This tutorial concerns a HEAT repeat domain-containing protein from Nostocales, the target, and a minibinder of 83 residues made to bind it.

Target sequence: MLQLAPTDSVAIVASFLFDPKEQICELAALTLGESRLEEAFDLLRNCWQQTRNVELRGTLLLAIGMLRQDKAIDYLISIVAQGKDIDAKDAIAALAIYREDRELWQRVDQASKQRANQ

Starting binder sequence: MSEEEEEEEERRERKLREFRKLRDKFDELIDDYSARYDEISERARSAGGDDPDRIRREREELKAEFRRKIRETLRRVEEIQKQ

Structure prediction before any mutation:
Amino acid sequence: MLQLAPTDSVAIVASFLFDPKEQICELAALTLGESRLEEAFDLLRNCWQQTRNVELRGTLLLAIGMLRQDKAIDYLISIVAQGKDIDAKDAIAALAIYREDRELWQRVDQASKQRANQ
Amino acid sequence: MSEEEEEEEERRERKLREFRKLRDKFDELIDDYSARYDEISERARSAGGDDPDRIRREREELKAEFRRKIRETLRRVEEIQKQ
Repeated sequence: MLQLAPTDSVAIVASFLFDPKEQICELAALTLGESRLEEAFDLLRNCWQQTRNVELRGTLLLAIGMLRQDKAIDYLISIVAQGKDIDAKDAIAALAIYREDRELWQRVDQASKQRANQ
Repeated sequence: MSEEEEEEEERRERKLREFRKLRDKFDELIDDYSARYDEISERARSAGGDDPDRIRREREELKAEFRRKIRETLRRVEEIQKQ
């Protein structure tokens, strides 16, 4: 899809999210997360949903957290509440950069308690 | 072909050449990263007694180095697009 300046950069980095070498996928995911580009969330989420590699899934959630976008945070919190145990643990780790945000961390704690009551 | 059409075609061709250079640059960065990552992994498997904390730090430093290089390359893409 034709895009403005940041979108061309996203396309270049995103092309490596599905590289056969895991370390390349990891580098691409972290680069996208650090970029904070609006388009990065959908790319990272789609990759996370298709990837079965446990370590890469954790890195993808970390990258999603690095975006500092409301939709990315909401997605991670939903995984804390309703995801598989491994994914919930990784989502909490990805949200750790927001530990100083009391309101957000209350949401994380709430999601964790909701999970424990299941 | 008008003078305006020739200028637009030249501009398009320059941008295409610059895009190819940046893609080649990314491929080179990816290859260098992969090779150096594999080198660290090889030393970690060695019976030479490398400290696990040192291996972890080397990997993190390598990731940070290449993220910086990738960011610089992306900045150049943005400069080309601004004219």

Everything said here about structures and about binding comes from a structure prediction model, not from measurement, and real binding may differ.

Q: The starting design is the first reference, meaning the best design so far. R23 is a long, positively charged residue in helix 1 of the binder. Does R23H leave binding intact?

A: No, it is predicted to impair binding, and by a large margin. In the reference, the binder's R23 makes only slight contact with target residues I12, S15 and F16. With H23 the model no longer settles on a clear placement for the binder, so there are no new contacts to compare. Such light contacts do not explain so large a loss. The reference stays as it is.

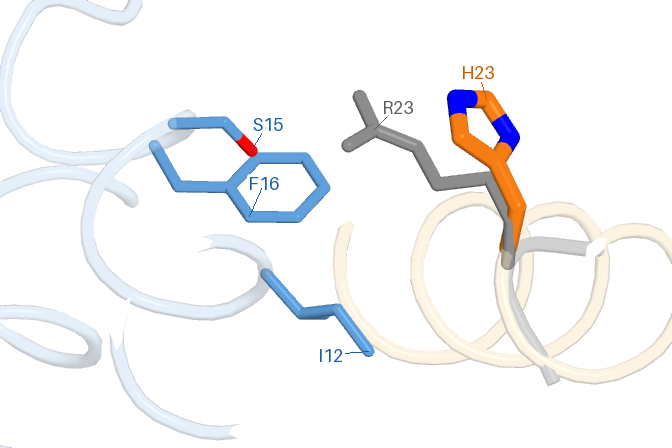
The R23H substitution laid onto the earlier design's pose, with the old side chain in gray, the new one in orange and target residues I12, S15 and F16 in blue. The close-ups each come from a single predicted structure, whose polar contacts are dashed; the text counts only contacts that most of the models share.

Q: Two substitutions near the end of helix 2 come together: E78R swaps a negative charge for a positive one, and Q81E swaps a neutral polar residue for a negative one. If E78R/Q81E were adopted, would it be worth keeping for binding purposes?

A: Yes, predicted binding improves with it. E78 has little contact with the target beyond S9, whereas R78 rests against L37 and forms a salt bridge with target E39. Q81 lightly touches A5, P6 and D8; E81 hydrogen-bonds to S9, including its backbone, though it also lies close to the like charge of D8. Elsewhere, R23 gains contact with I12, while F26 loses F16, S34 loses its hydrogen bond to Q23 and L74 loses V13. The new salt bridge and hydrogen bonds probably help, but the pair was tested together, so neither substitution can take the credit. This mutant becomes the reference.

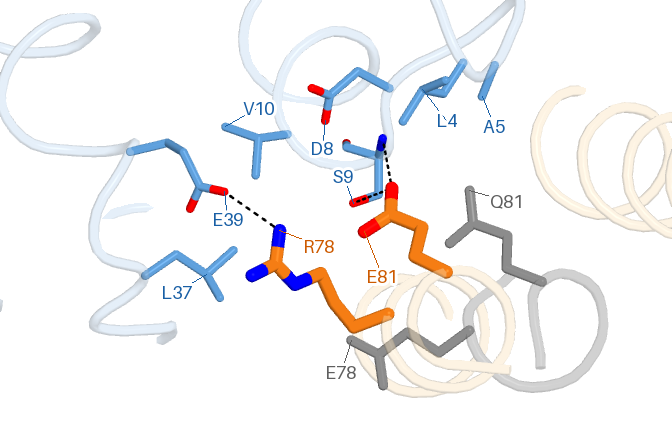
The E78R and Q81E substitutions, with target residues L4, A5, D8, S9, V10, L37 and E39.

Q: Position 81 now carries glutamate, close to the target's acidic D8. Is this binder improved by E81L, which puts a greasy side chain there?

A: It appears not; predicted binding worsens greatly. E81 hydrogen-bonds to target S9, and a leucine side chain cannot do that. The substitution also removes the like charge near D8, yet the model loses its confidence in how the binder sits. The likely reading is that the polar contacts with S9 matter more than relief from D8. The reference is unchanged.

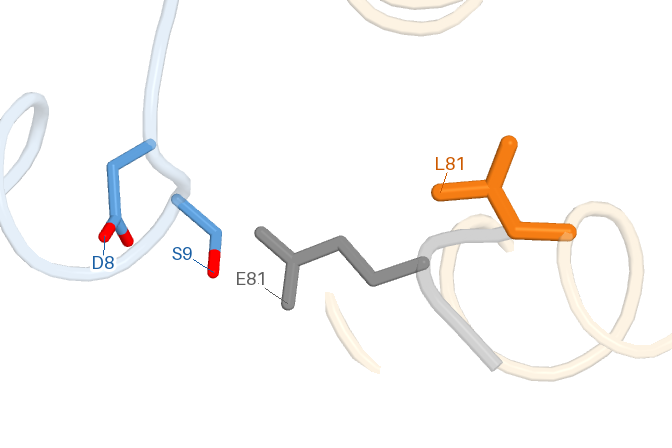
The E81L substitution laid onto the earlier design's pose, with target residues D8 and S9.

Q: S34 is a small polar residue in helix 1. I wonder if you could help me understand the effect of S34E on how well the binder recognises the target.

A: Recognition is predicted to suffer badly. S34 hydrogen-bonds to target K21. A glutamate might be expected to attract that lysine, but the mutant gets no reliable pose. Charge alone therefore does not account for the result; the larger side chain may simply fit less well. S34 stays.

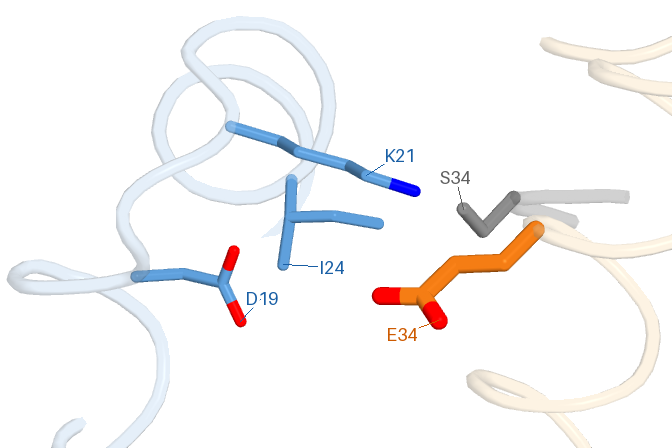
The S34E substitution, with target residues D19, K21 and I24.

Q: I70 lies in the middle of helix 2. Had the designers chosen I70W, a much larger aromatic residue, would the binder have held onto the target more firmly?

A: No, far less firmly, according to the model. I70 sits against L27 and T31 of the target. With tryptophan the predicted arrangement becomes uncertain, perhaps because there is too little room for its bulk. The reference keeps I70.

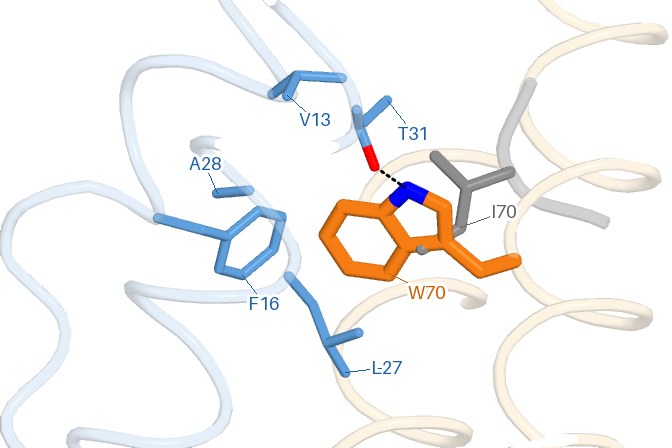
The I70W substitution, with target residues V13, F16, L27, A28 and T31.

Q: I30 is a greasy residue in helix 1, and I30Q replaces it with a polar one. Is I30Q harmful or helpful to the complex with the target?

A: Harmful, and strongly so in the prediction. I30 lies against target residues F16 and I24, both hydrophobic. A polar glutamine is probably a poor partner for them, and the model finds no dependable position for this mutant. I30 is retained.

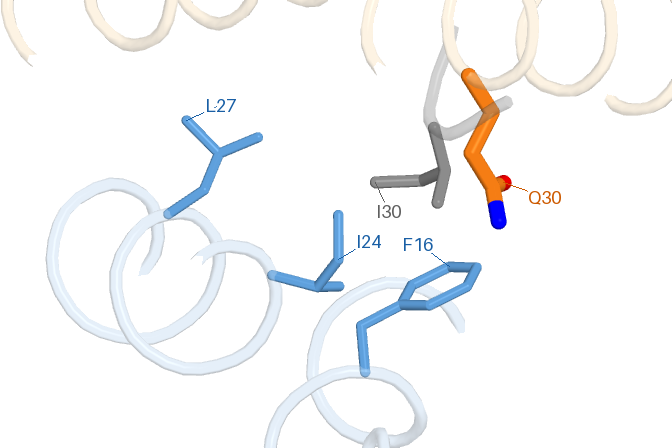
The I30Q substitution laid onto the earlier design's pose, with target residues F16, I24 and L27.

Q: Here are two conservative substitutions in helix 1. R23K keeps a positive charge, and Y37F keeps an aromatic ring but drops the hydroxyl. Does R23K/Y37F leave binding intact?

A: Yes, essentially untouched in the prediction. K23 still contacts target I12, as R23 did, and F37 still contacts Q23, as Y37 did. The preserved contacts fit the flat result. The mutant offers no gain, so it is not carried forward.

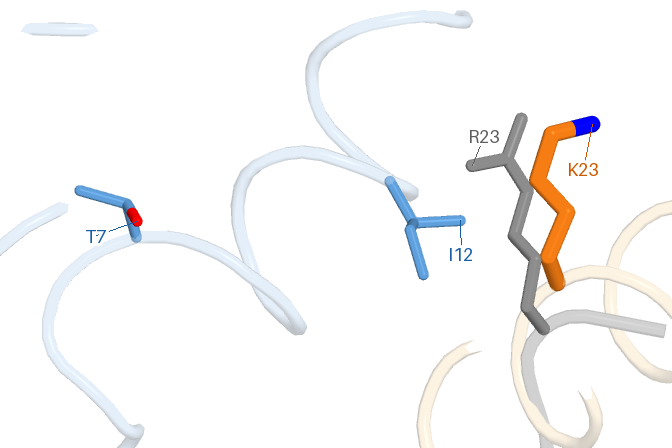
The R23K substitution, with target residues T7 and I12.

Q: R71 is a positively charged residue in helix 2. If R71V were adopted, would it be worth keeping for binding purposes?

A: Yes, binding is predicted to improve with it, even though a salt bridge disappears. R71 pairs with target E34; V71 instead rests against T31. The binder's R67 also gains contact with T31, and L74 gains V10. Since R67 still pairs with E34, that acidic residue keeps a partner, which may make the exchange affordable. The reference now carries V71.

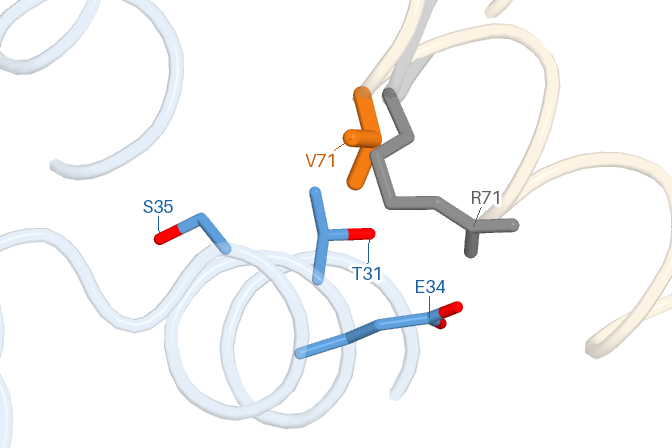
The R71V substitution, with target residues T31, E34 and S35.

Q: That leaves R67, one helical turn earlier, as the binder's partner for E34. Is this binder improved by R67A, which cuts the side chain down to a single methyl group?

A: It appears so, in the model's view. R67 touches L30, T31 and E34 and holds the salt bridge with E34; A67 touches only L30. Around it, Y33 gains a hydrogen bond to the backbone of Q23, K63 trades contact with E26 for L30, and V71 reaches S35. On the other side of the ledger, S34 loses its hydrogen bond to K21, and D38 its salt bridge with K21. These gains and losses do not clearly explain the improvement. They do suggest that the charged pair with E34 is dispensable here. A67 is carried forward.

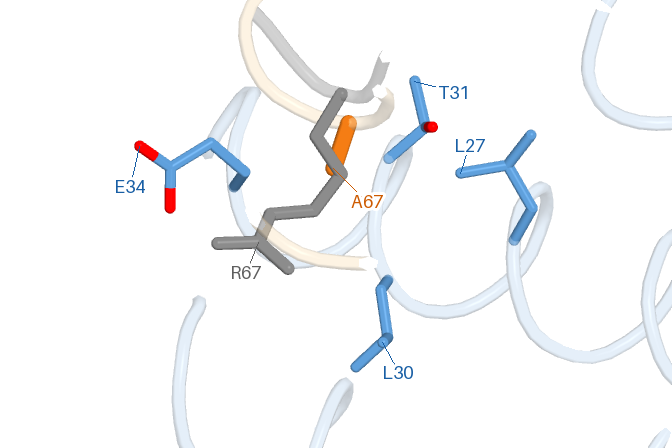
The R67A substitution, with target residues L27, L30, T31 and E34.

Q: Y33 is an aromatic residue in helix 1. I wonder if you could help me understand the effect of Y33Q on how well the binder recognises the target.

A: Recognition is predicted to suffer severely. Y33 lies against target residues Q23, I24 and L27 and hydrogen-bonds to the backbone of Q23. Glutamine is polar and has no ring, so it probably makes a poorer neighbour for I24 and L27, and the model gives no trustworthy pose. Y33 remains.

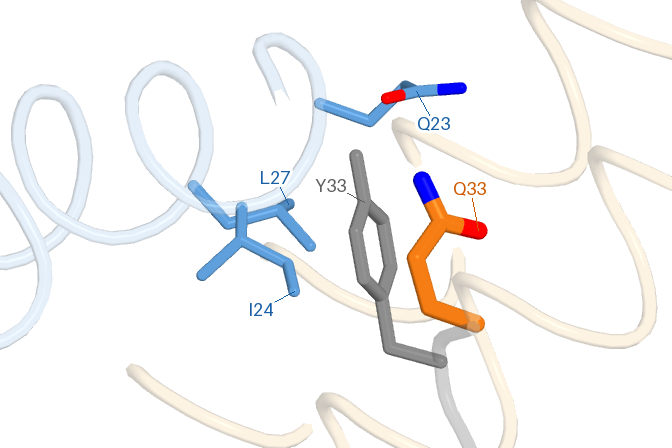
The Y33Q substitution, with target residues Q23, I24 and L27.

Q: R23H returns, this time on a reference that has changed at four positions since the start. Had the designers chosen R23H now, would the binder have held onto the target more firmly?

A: No, about as firmly as before, by the prediction. R23 rests against target I12, while H23 touches both I12 and L2. The same substitution was strongly unfavourable in the starting design, so its effect depends on the rest of the binder. With no gain, R23 stays.

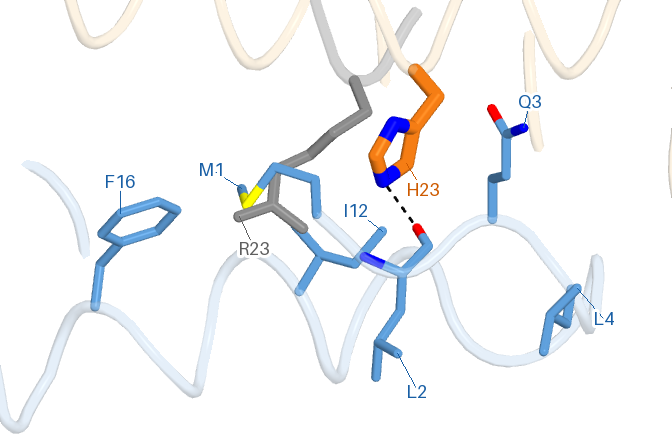
The R23H substitution in the later reference, with target residues M1, L2, Q3, L4, I12 and F16.

Q: V77 sits in helix 2, and V77M swaps one hydrophobic side chain for a longer, more flexible one. Is V77M harmful or helpful to the complex with the target?

A: Helpful, as modelled. Yet the listed contact is the same before and after: V77 lies against target S9, and so does M77. The contacts therefore do not explain the gain, though methionine's greater length may let it cover more surface. M77 joins the reference.

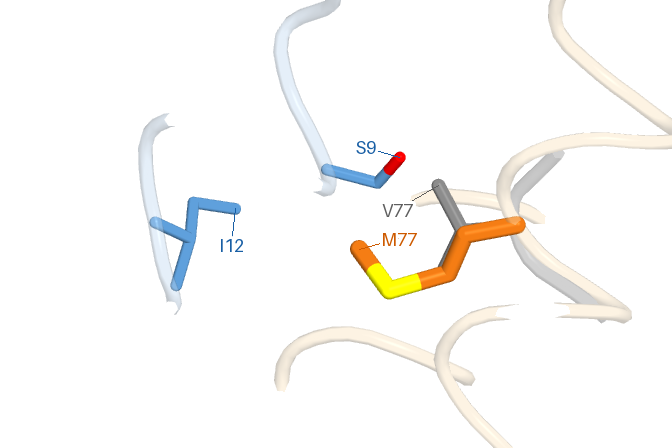
The V77M substitution, with target residues S9 and I12.

Q: I30V trims a hydrophobic residue slightly, and K82A removes a charge near the end of helix 2. Does I30V/K82A leave binding intact?

A: Yes, with next to no predicted change. In this reference I30 only grazes I24 and L27, while V30 rests against F16. Position 82 has no steady contact with the target either way. Valine is still hydrophobic, which fits the flat result. The mutant is not adopted.

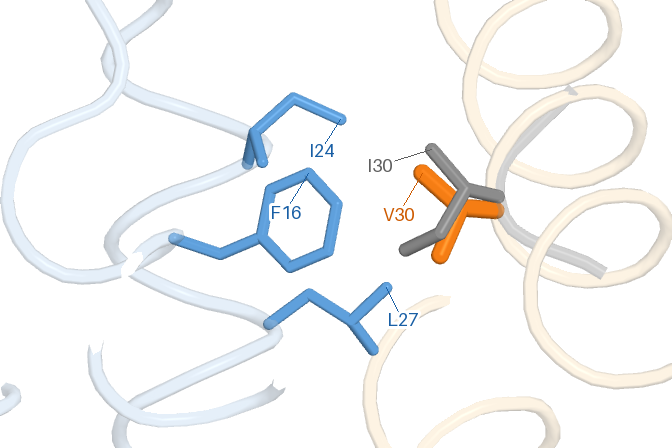
The I30V substitution, with target residues F16, I24 and L27.

Q: Next, Y33F removes a hydroxyl in helix 1, and I70G removes a whole side chain in helix 2. If Y33F/I70G were adopted, would it be worth keeping for binding purposes?

A: Yes, the model expects better binding. F33 gives up the hydrogen bond to the backbone of Q23 but still lies against Q23, I24 and L27. I70 touches L27 and T31, whereas G70 has only faint contact with T31. Farther along helix 1, L16 gains L4, and F19 gains L4 and D8; F26 loses I12 and R78 loses V10. The new hydrophobic contacts with L4 may contribute, but the two substitutions were never separated, so the gain belongs to the pair. Both are carried forward.

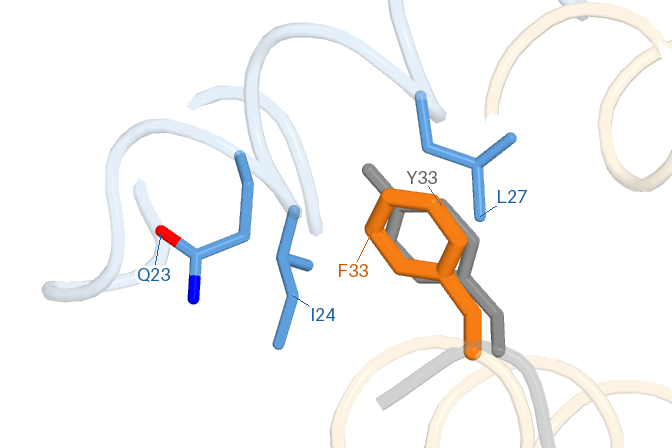
The Y33F substitution, with target residues Q23, I24 and L27.

Q: E58 is a charged residue in helix 2. Is this binder improved by E58A?

A: It appears not; nothing much changes in the prediction. Neither E58 nor A58 has a steady contact with the target, which fits the flat result. The one listed difference is that E81 loses contact with L4. E58 is kept.

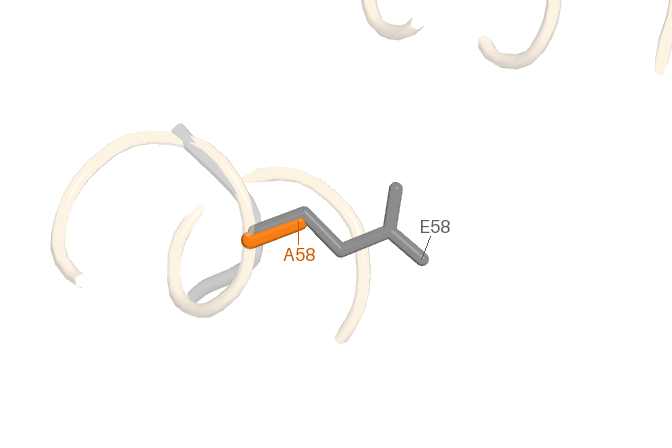
The E58A substitution, with no target residue close enough to be drawn.

Q: R23E reverses a charge in helix 1, and I30V comes with it. I wonder if you could help me understand the effect of R23E/I30V on how well the binder recognises the target.

A: Recognition looks essentially the same in the model. E23 still rests against I12, and V30 still contacts F16 and I24. F19 gains T7 but loses L4 and D8, and L16 loses L4. With the contacts at both substituted positions preserved, the charge at 23 seems to matter little here. The reference is unchanged, and it is the overall best: the starting design plus E78R/Q81E, R71V, R67A, V77M and Y33F/I70G. It is predicted to bind far better than the start.

Final binder sequence: MSEEEEEEEERRERKLREFRKLRDKFDELIDDFSARYDEISERARSAGGDDPDRIRREREELKAEFARKGVETLRRMREIEKQ

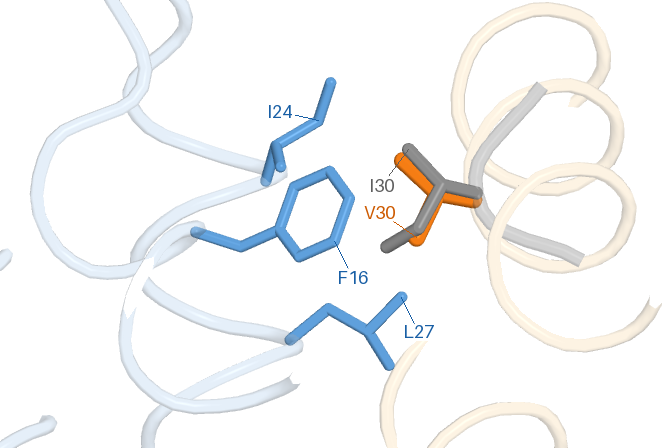
The I30V substitution, with target residues F16, I24 and L27.



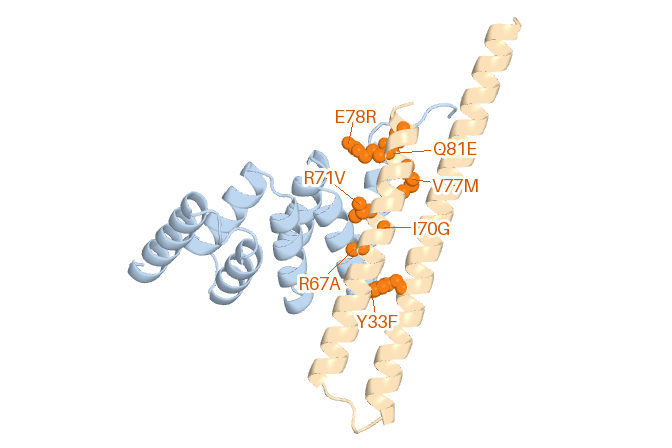
The whole final complex, with the target in pale blue, the binder in pale orange and the side chains that differ from the start as orange spheres.

Q: What, then, does this target want from a binder?

A: The predictions favor a hydrophobic face on helix 1. L16, F19 and F26 lie along the target's L4, I12, V13 and F16. Position 30 should be hydrophobic: valine does about as well as isoleucine, while glutamine is strongly disfavored. Position 33 wants an aromatic ring against I24 and L27; phenylalanine is accepted alongside I70G, but glutamine is not. S34, which hydrogen-bonds to K21, is best not replaced by glutamate. Position 23 tolerates several side chains in later designs, though histidine fared badly in the first.

On helix 2, the predictions favor small or modest side chains facing L30, T31 and E34: alanine at 67 and valine at 71, even at the cost of salt bridges with E34. Tryptophan at 70 is to be avoided, and glycine is accepted there together with Y33F. Methionine suits 77, beside S9. Near the helix end, R78 pairs with E39 and E81 hydrogen-bonds to S9. The two arrived together, so their shares are unknown, but replacing E81 with leucine is strongly disfavored.